# Designing an antibody against nucleoside 2-deoxyribosyltransferase

Target, nucleoside 2-deoxyribosyltransferase (residues unprefixed): MDKKLIYIAHPFGGDDVNVKACEDLVRKLTTNCNNSYVFISPVLNFGHMYVDVDYIDGVNVCLDLLNACDGLLLANAWQTSRGCMAEYAFARAKGITIFSLKDFNL

Starting Fv (heavy chain H:, light chain L:, each numbered sequentially): VH: QVQLVESGGGLVKPGGSLRLSCVSSGFKNGFARESWVRQAPGGGLEWVANINSDIGKKYYVDSVKGRFTSSRDNTKNSLFLQLNSLRAEDTGIYYCTRNNVYFFNWGQGTLVTVSS VL: DVVLTQSPLSLPVILGQPASISCRSSQSLQSSFGSTYLNWFQQRPGQSPRRLIYKASNRDSGVPERFSGSGSGTDFTLEISRVEAEDVGIYYCMQSYSIPYTFGQGTKVEIK

In silico complex, binder last:
Amino acid sequence: MDKKLIYIAHPFGGDDVNVKACEDLVRKLTTNCNNSYVFISPVLNFGHMYVDVDYIDGVNVCLDLLNACDGLLLANAWQTSRGCMAEYAFARAKGITIFSLKDFNL
Amino acid sequence: QVQLVESGGGLVKPGGSLRLSCVSSGFKNGFARESWVRQAPGGGLEWVANINSDIGKKYYVDSVKGRFTSSRDNTKNSLFLQLNSLRAEDTGIYYCTRNNVYFFNWGQGTLVTVSS
Amino acid sequence: DVVLTQSPLSLPVILGQPASISCRSSQSLQSSFGSTYLNWFQQRPGQSPRRLIYKASNRDSGVPERFSGSGSGTDFTLEISRVEAEDVGIYYCMQSYSIPYTFGQGTKVEIK
Repeated sequence: MDKKLIYIAHPFGGDDVNVKACEDLVRKLTTNCNNSYVFISPVLNFGHMYVDVDYIDGVNVCLDLLNACDGLLLANAWQTSRGCMAEYAFARAKGITIFSLKDFNL
Repeated sequence: QVQLVESGGGLVKPGGSLRLSCVSSGFKNGFARESWVRQAPGGGLEWVANINSDIGKKYYVDSVKGRFTSSRDNTKNSLFLQLNSLRAEDTGIYYCTRNNVYFFNWGQGTLVTVSS
Repeated sequence: DVVLTQSPLSLPVILGQPASISCRSSQSLQSSFGSTYLNWFQQRPGQSPRRLIYKASNRDSGVPERFSGSGSGTDFTLEISRVEAEDVGIYYCMQSYSIPYTFGQGTKVEIK
């Protein structure tokens, strides 16, 4: 597979608005940028798990996924999320390429 | 089982202040939106404020911006709503709520009455 | 803000008969994935609201099968197939599509 796998760091909080925001973002990115990239959202992938897990256990599962990705995309308001801050720090420590929405013309 | 218990309501004159508290228990500190919803005497429900413990962004309905401040004390699993410059239209039952895509929990509510 | 309009606002019902409540949204509540972010709540006299339906048609845990939700886009319906005495109260639709969450005006259900 020649395409890069990009992990989307988006605030979650477990709620419908953030899930809907992730759905719309993934659709937009996939429609506009699929030539070189595949986008994955831990919010959409792990949503069922987050009801009953400890916060740090949930973050660790997300970091395992990020570790398998080629890049980290920082979505709007990521700085206000503890989970996104952990993902950012992990990416910086591991040397994972960090993108912004601007990098995808969003 | 999840429990949310509000307190701090009461009778206050216009221009006064109150501090509402919500103590939560019975969940594994997972991901959820934590909010304040108020119910007017006529029954109307209005989502007033939230603290998203994971997303960090506070949100307030326009009618309370600059007057109400929400906060969280993680060590006590407590949510707070500071009500300043209260007006008669702020009268109602204030609920704390905790929700995600799979559940929506409400406390029992605490009554705030703003009257001369 | 998304405006939700409920109809009727007062609904007298006959025990054992069906009942129906409508909710109309000022905009689509459907995401790019087709998920629909409309919820229904019940508030029995003297109690806090509880959720009955999420994502337009999914019953919440512990909700009797006589409650069902339907609709997409902007028009939604809550149905009670056979009304029981404990179904009296106020029913609200709520959208969780965007911040702020907004509620319909409520529909008061009473037994005739």

Every structure and binding outcome here is computed, and none is measured.

## The light-chain loops and CDR-H3

Q: Does the H:F103H/L:S32N/L:F33Y variant outperform its parent, the starting design, at binding?

A: No, it is predicted to underperform. H:H103 trades packing against target V51 for a hydrogen bond to D52. L:N32 loses serine's side-chain bond to D24, and L:Y33 keeps E23 but leaves the nonpolar V26 and L44. The parent stays, as it does whenever a variant falls short.

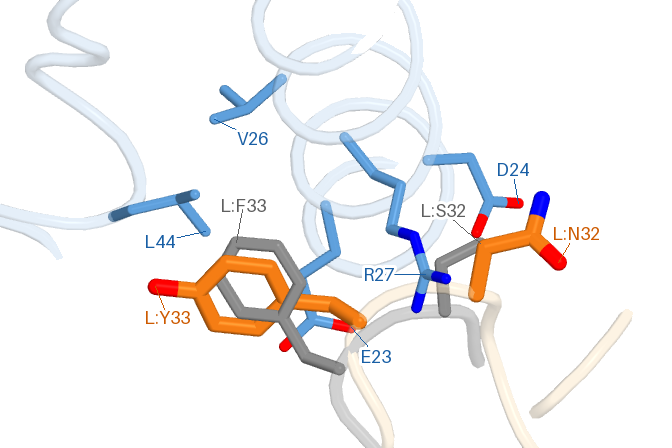
L:S32N/L:F33Y beside target E23, D24, V26, R27 and L44, with old side chains gray, new ones orange and target residues blue. In every panel, a dashed line is a polar contact in that particular model; the description keeps to bonds found in a majority of the models.

Q: How does H:K57R/L:S96L/L:S98V alter recognition of the target?

A: Predicted recognition worsens sharply, and no reliable binding mode emerges. In the parent, H:K57 and L:S98 only graze the target, while L:S96 hydrogen-bonds to D16. Leucine's side chain cannot make that bond, a plausible but unproven cause.

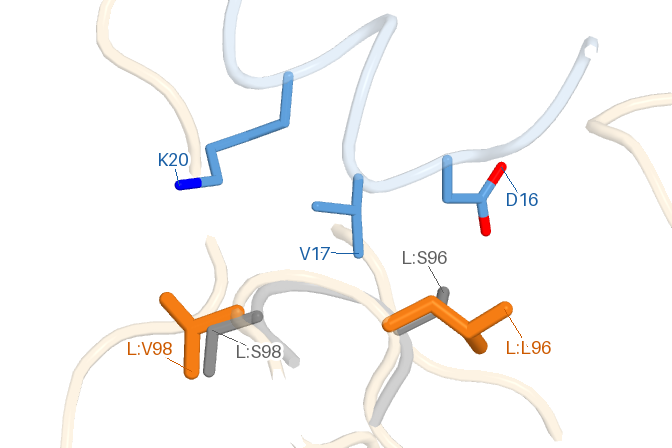
L:S96L/L:S98V laid onto the parent's pose, near target D16, V17 and K20.

Q: What does H:A32H/H:Y102T do to affinity?

A: It raises predicted affinity, and this variant becomes the parent. H:H32 keeps the backbone bond to target G13. The smaller H:T102 still touches V51 but gives up tyrosine's contacts with G47 and H48. Meanwhile, H:N52 gains bonds to the F12 and G13 backbone, suggesting that the heavy chain settles more closely against this loop.

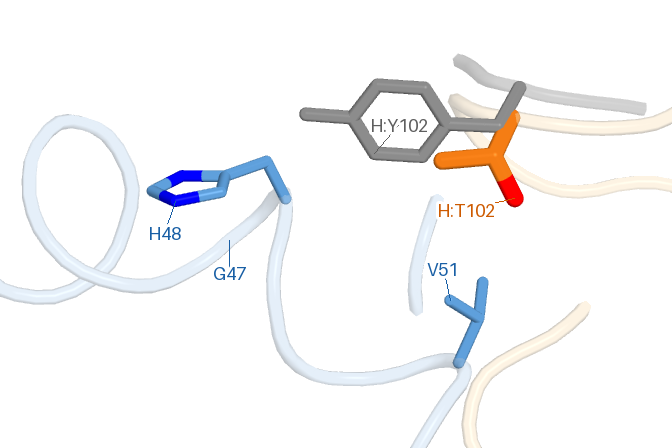
H:Y102T beside target G47, H48 and V51.

## CDR-H2 and the helix around target E23

Q: Does H:N29I/H:D54S/L:Y97K bind better than the parent?

A: No, it is predicted to do far worse, with no dependable placement on the target. In the parent, H:N29 bonds to the V51 backbone, L:Y97 rests against K20, and H:D54 bonds to Y55, S81 and the backbone of R82 and G83. Serine may be too short to sustain that network.

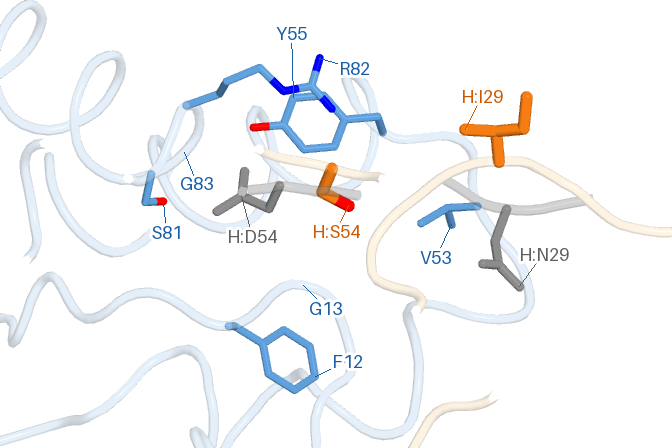
H:N29I/H:D54S laid onto the parent's pose, near target V53, Y55, S81, R82 and G83.

Q: How does L:F33L/L:Y37I/L:S96R change recognition?

A: Modelled recognition deteriorates greatly, leaving the new contacts uncertain. The parent's L:F33 lies across target E23, V26, R27 and L44, while L:Y37 bonds to E23 and L:S96 to D16. Removing both hydroxyls may deprive those carboxylates of well-placed donors.

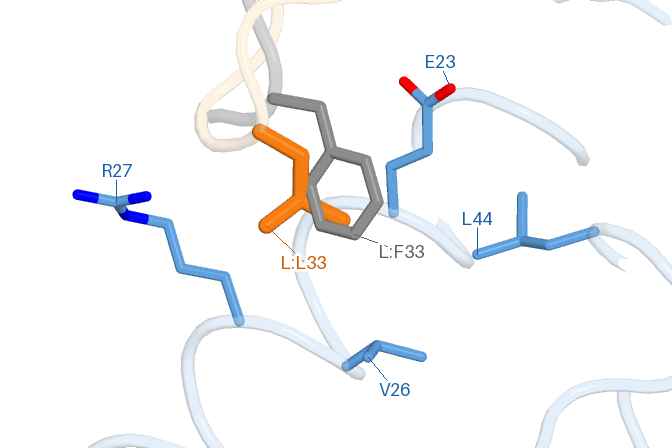
L:F33L beside target E23, V26, R27 and L44.

Q: What happens to affinity with H:N100D/L:S32V/L:Y101F?

A: Computed affinity drops steeply. H:D100 shifts from target G14 to V51. L:V32 still touches the helix but loses its hydrogen bonds to E23, D24 and R27. L:F101, lacking tyrosine's hydroxyl, loses the bond to D15. Nonpolar contact seems a poor substitute for these polar links.

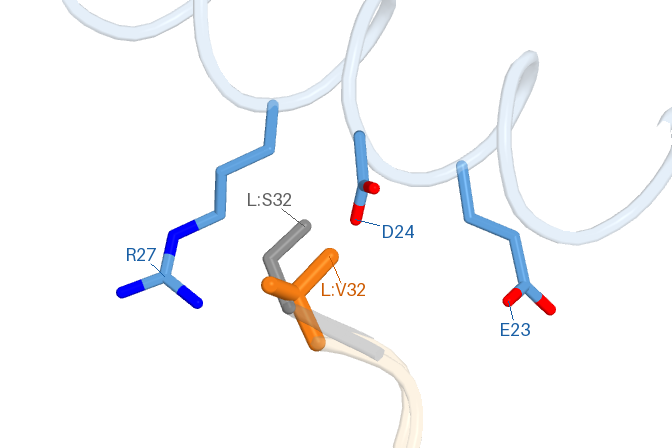
L:S32V beside target E23, D24 and R27.

## The heavy-chain loops and CDR-L3

Q: Does H:F31Y/H:G56D/H:F103R outperform the parent?

A: Yes, it is predicted to bind better, and all three swaps carry forward. H:Y31 adds target F12 to its packing against G13, Y50 and Y55. H:D56 makes a backbone bond with T80, which glycine only brushes. H:R103 exchanges V51 packing for a salt bridge with the acidic D52. Any of these could contribute.

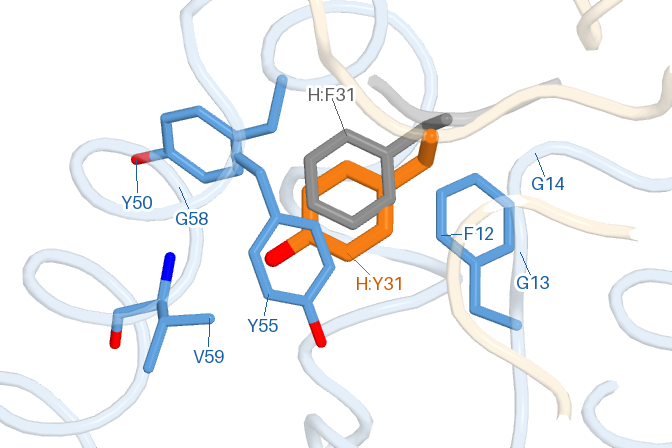
H:F31Y among target F12, G13, Y50 and Y55.

Q: How does H:D56P/H:N100S/L:S96L affect recognition?

A: Predicted recognition is much poorer. H:P56 loses the backbone bond to target T80, perhaps because proline has no amide hydrogen and restricts the loop. The shorter H:S100 retains little of asparagine's contact with V51. L:L96 still touches D16 but no longer hydrogen-bonds to it.

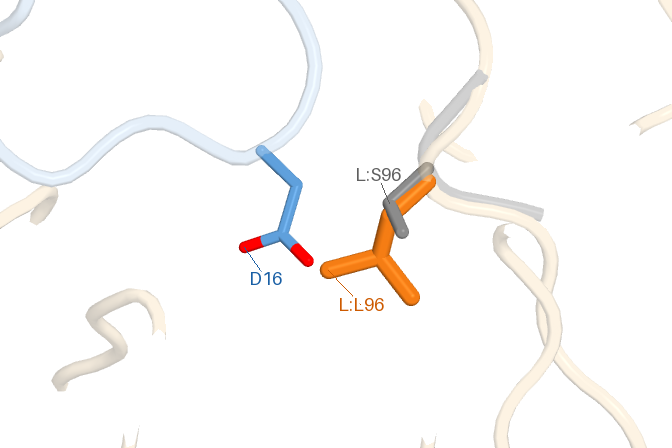
L:S96L beside target D16.

Q: What does H:N29D/L:S31R/L:I99V do to affinity?

A: It greatly lowers expected affinity, and the complex cannot be modelled reliably. In the parent, H:N29 shares a backbone bond with target Y55, L:S31 bonds to E23, and L:I99 touches V17. Arginine complements E23 in charge, but may be too bulky for serine's place.

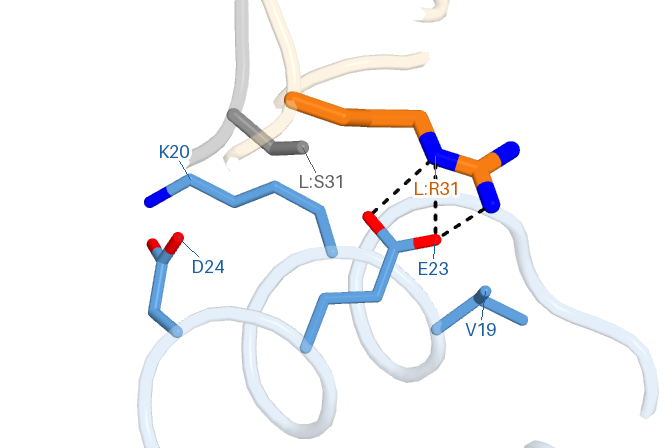
L:S31R near target V19, K20, E23 and D24.

Q: Is H:G30D/H:D54E/L:Y101R a better binder than the parent?

A: No, its predicted binding is far weaker. H:D30 picks up contact with target V51, where glycine contributes little. The longer H:E54 reaches the F12 and G13 backbone but lets go of Y55. L:R101 loses tyrosine's hold on D15 and V17, so a positive charge does not guarantee a salt bridge.

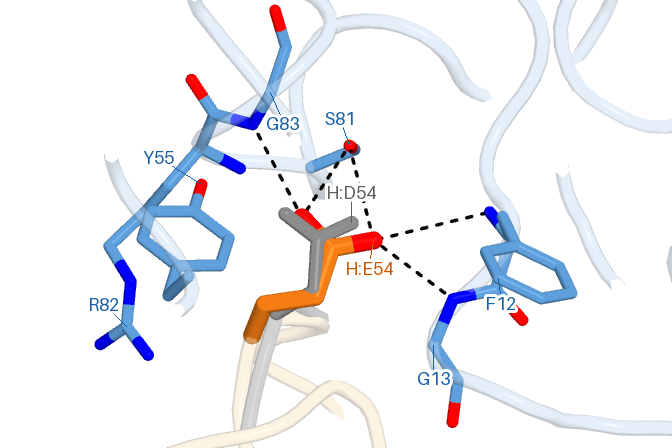
H:D54E among target F12, G13, Y55, S81, R82 and G83.

Q: How does H:I55H/L:Y101H alter recognition?

A: Recognition worsens greatly in the model. H:H55 keeps target T80 but loses isoleucine's packing against P11 and G13, and neighbouring H:D56 loses its T80 bond. L:H101 only skims D15 and V17, probably too short to bond as tyrosine does.

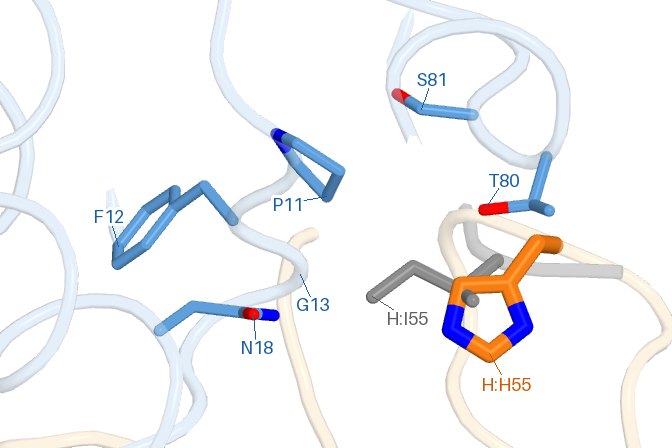
H:I55H near target P11, G13 and T80.

## CDR-L1 and CDR-H1

Q: What does L:S35H/L:Y37E/L:Y97H do to affinity?

A: Predicted affinity falls sharply, with no trustworthy bound structure. The parent's L:S35 and L:Y37 both bond to target E23, and L:Y97 holds K20. Glutamate at L:37 would sit near the acidic D16 and E23, making repulsion a likely contributor.

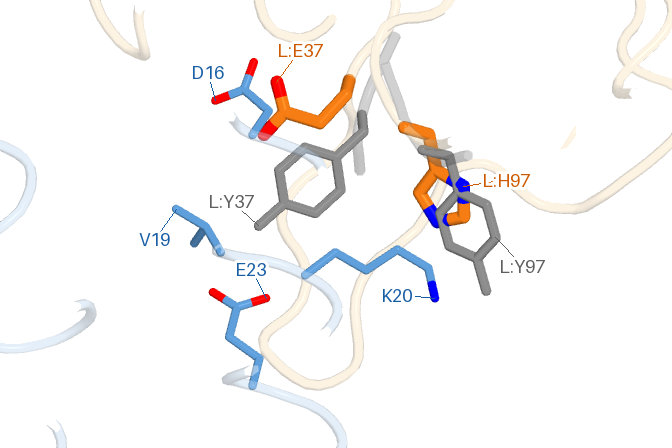
L:Y37E/L:Y97H beside target D16, V19, K20 and E23.

Q: Does H:N29L/L:S32V outperform the parent?

A: No, it is predicted to underperform by a wide margin. H:L29 loses the backbone bond to target Y55, and nearby H:Y31 loses its packing against F12, G13 and Y50. L:V32 again forfeits hydrogen bonds to E23 and D24, possibly because its branched side chain crowds the helix.

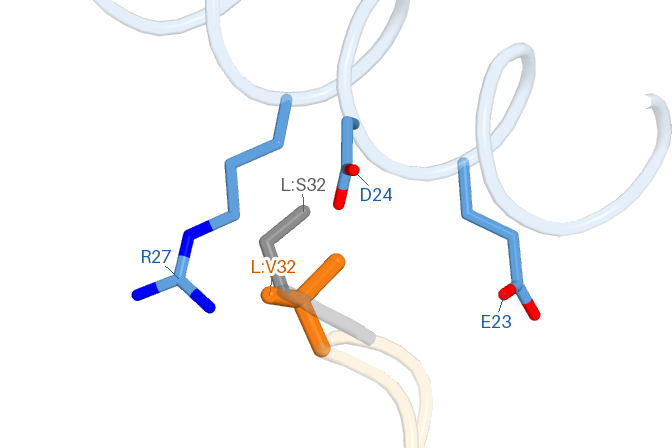
L:S32V near target E23, D24 and R27.

Q: How does H:Y31S/H:T102A/L:S96I change recognition?

A: Computed recognition is far worse. H:S31 keeps only target G13, losing the aromatic F12, Y50 and Y55. H:A102 largely withdraws from H48 and V51, and L:I96 touches D16 without bonding to it. H:D54 gains a salt bridge to R82 but loses its bonds to Y55 and S81. The smaller heavy-chain residues probably leave gaps.

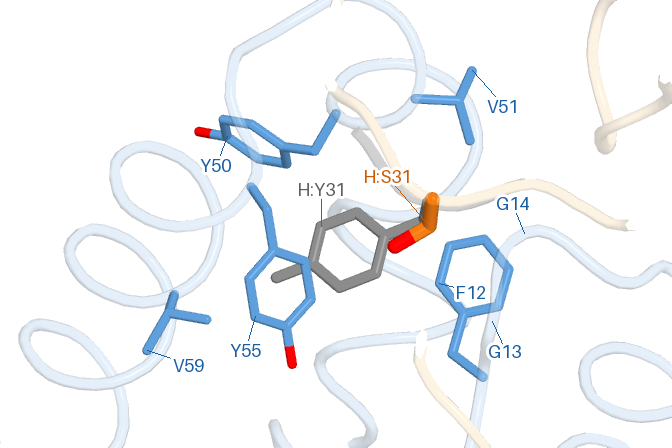
H:Y31S among target F12, G13, Y50 and Y55.

Q: What happens to affinity with H:Y31L/H:D54Q/L:S35H?

A: Predicted affinity falls. H:L31 trades target F12 for V51 but preserves the other packing, as a sizeable nonpolar side chain might. Neutral H:Q54 keeps Y55 and R82 but loses S81 and G83, which may prefer a carboxylate. L:H35 maintains the bond to E23.

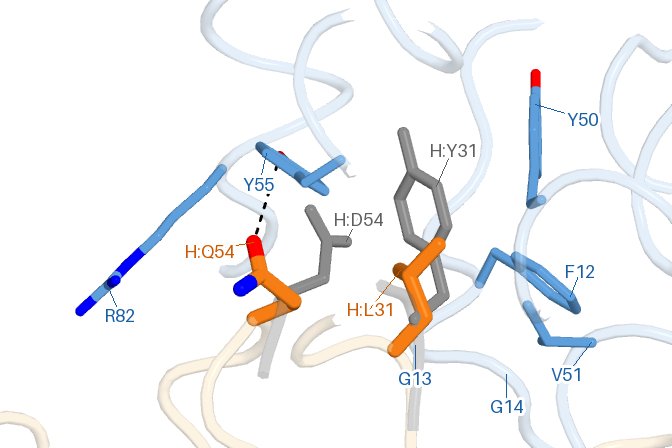
H:Y31L/H:D54Q near target F12, Y50, V51, Y55 and R82.

Q: Does L:S32A/L:F33L/L:S98E bind better than the parent?

A: Yes, it is predicted to, and it becomes the parent. L:A32 lacks serine's hydroxyl but bonds to target D24 and R27 through its backbone. L:L33 keeps E23 and R27 while releasing V26 and L44, and L:E98, like serine, hardly reaches V17. Elsewhere, H:Y31 gains a bond to the Y55 backbone and H:T102 loses V51. These mixed changes do not clearly explain the gain.

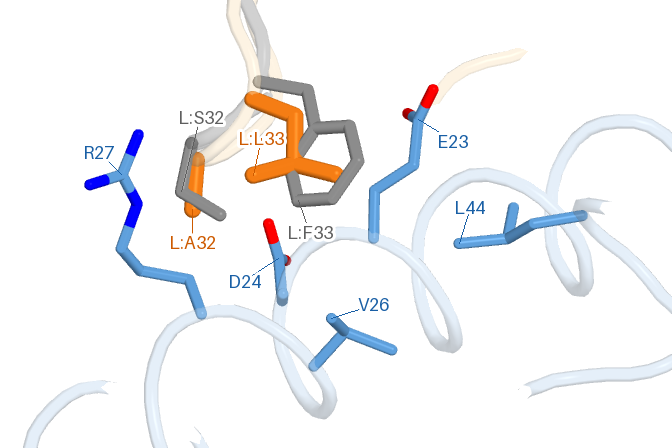
L:S32A/L:F33L beside target E23, D24, V26, R27 and L44.

## The whole interface

The best design carries H:F31Y/H:A32H/H:G56D/H:Y102T/H:F103R and L:S32A/L:F33L/L:S98E. It is predicted to bind far better than the start, with a confidently modelled interface.

Final sequence: VH: QVQLVESGGGLVKPGGSLRLSCVSSGFKNGYHRESWVRQAPGGGLEWVANINSDIDKKYYVDSVKGRFTSSRDNTKNSLFLQLNSLRAEDTGIYYCTRNNVTRFNWGQGTLVTVSS VL: DVVLTQSPLSLPVILGQPASISCRSSQSLQSALGSTYLNWFQQRPGQSPRRLIYKASNRDSGVPERFSGSGSGTDFTLEISRVEAEDVGIYYCMQSYEIPYTFGQGTKVEIK

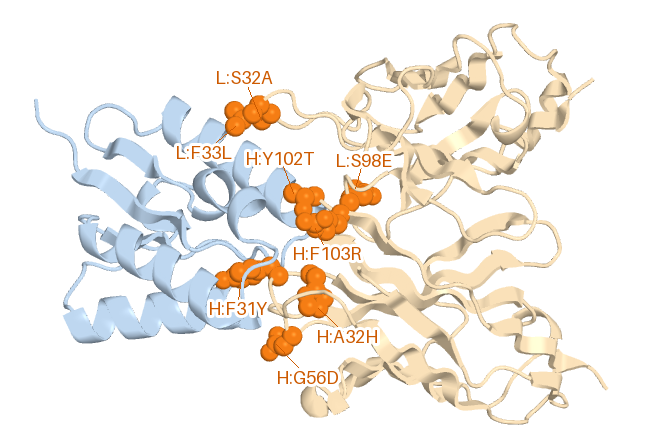
The final complex, with the target pale blue, the binder pale orange and side chains that differ from the start as orange spheres.

Because the swaps come in groups, each position's role is an inference. On the heavy chain, the predictions favor an aromatic residue at H:31 against target F12, Y50 and Y55, and aspartate at H:54 beside S81, R82 and G83. They also favor isoleucine at H:55 against P11, arginine at H:103 opposite D52, and intact backbone bonds from H:29 to Y55, H:32 to G13, H:101 to G14 and H:56 to T80.

On the light chain, they favor hydroxyls facing the target's acids: L:Y101 for D15, L:S96 for D16, and L:S31, L:S35 and L:Y37 for E23. A small residue suits L:32, and L:33 need not be aromatic. The predictions argue against bulk at L:96, valine at L:32, shrinking H:31, and replacing H:N29, H:D54, L:Y37 or L:Y101.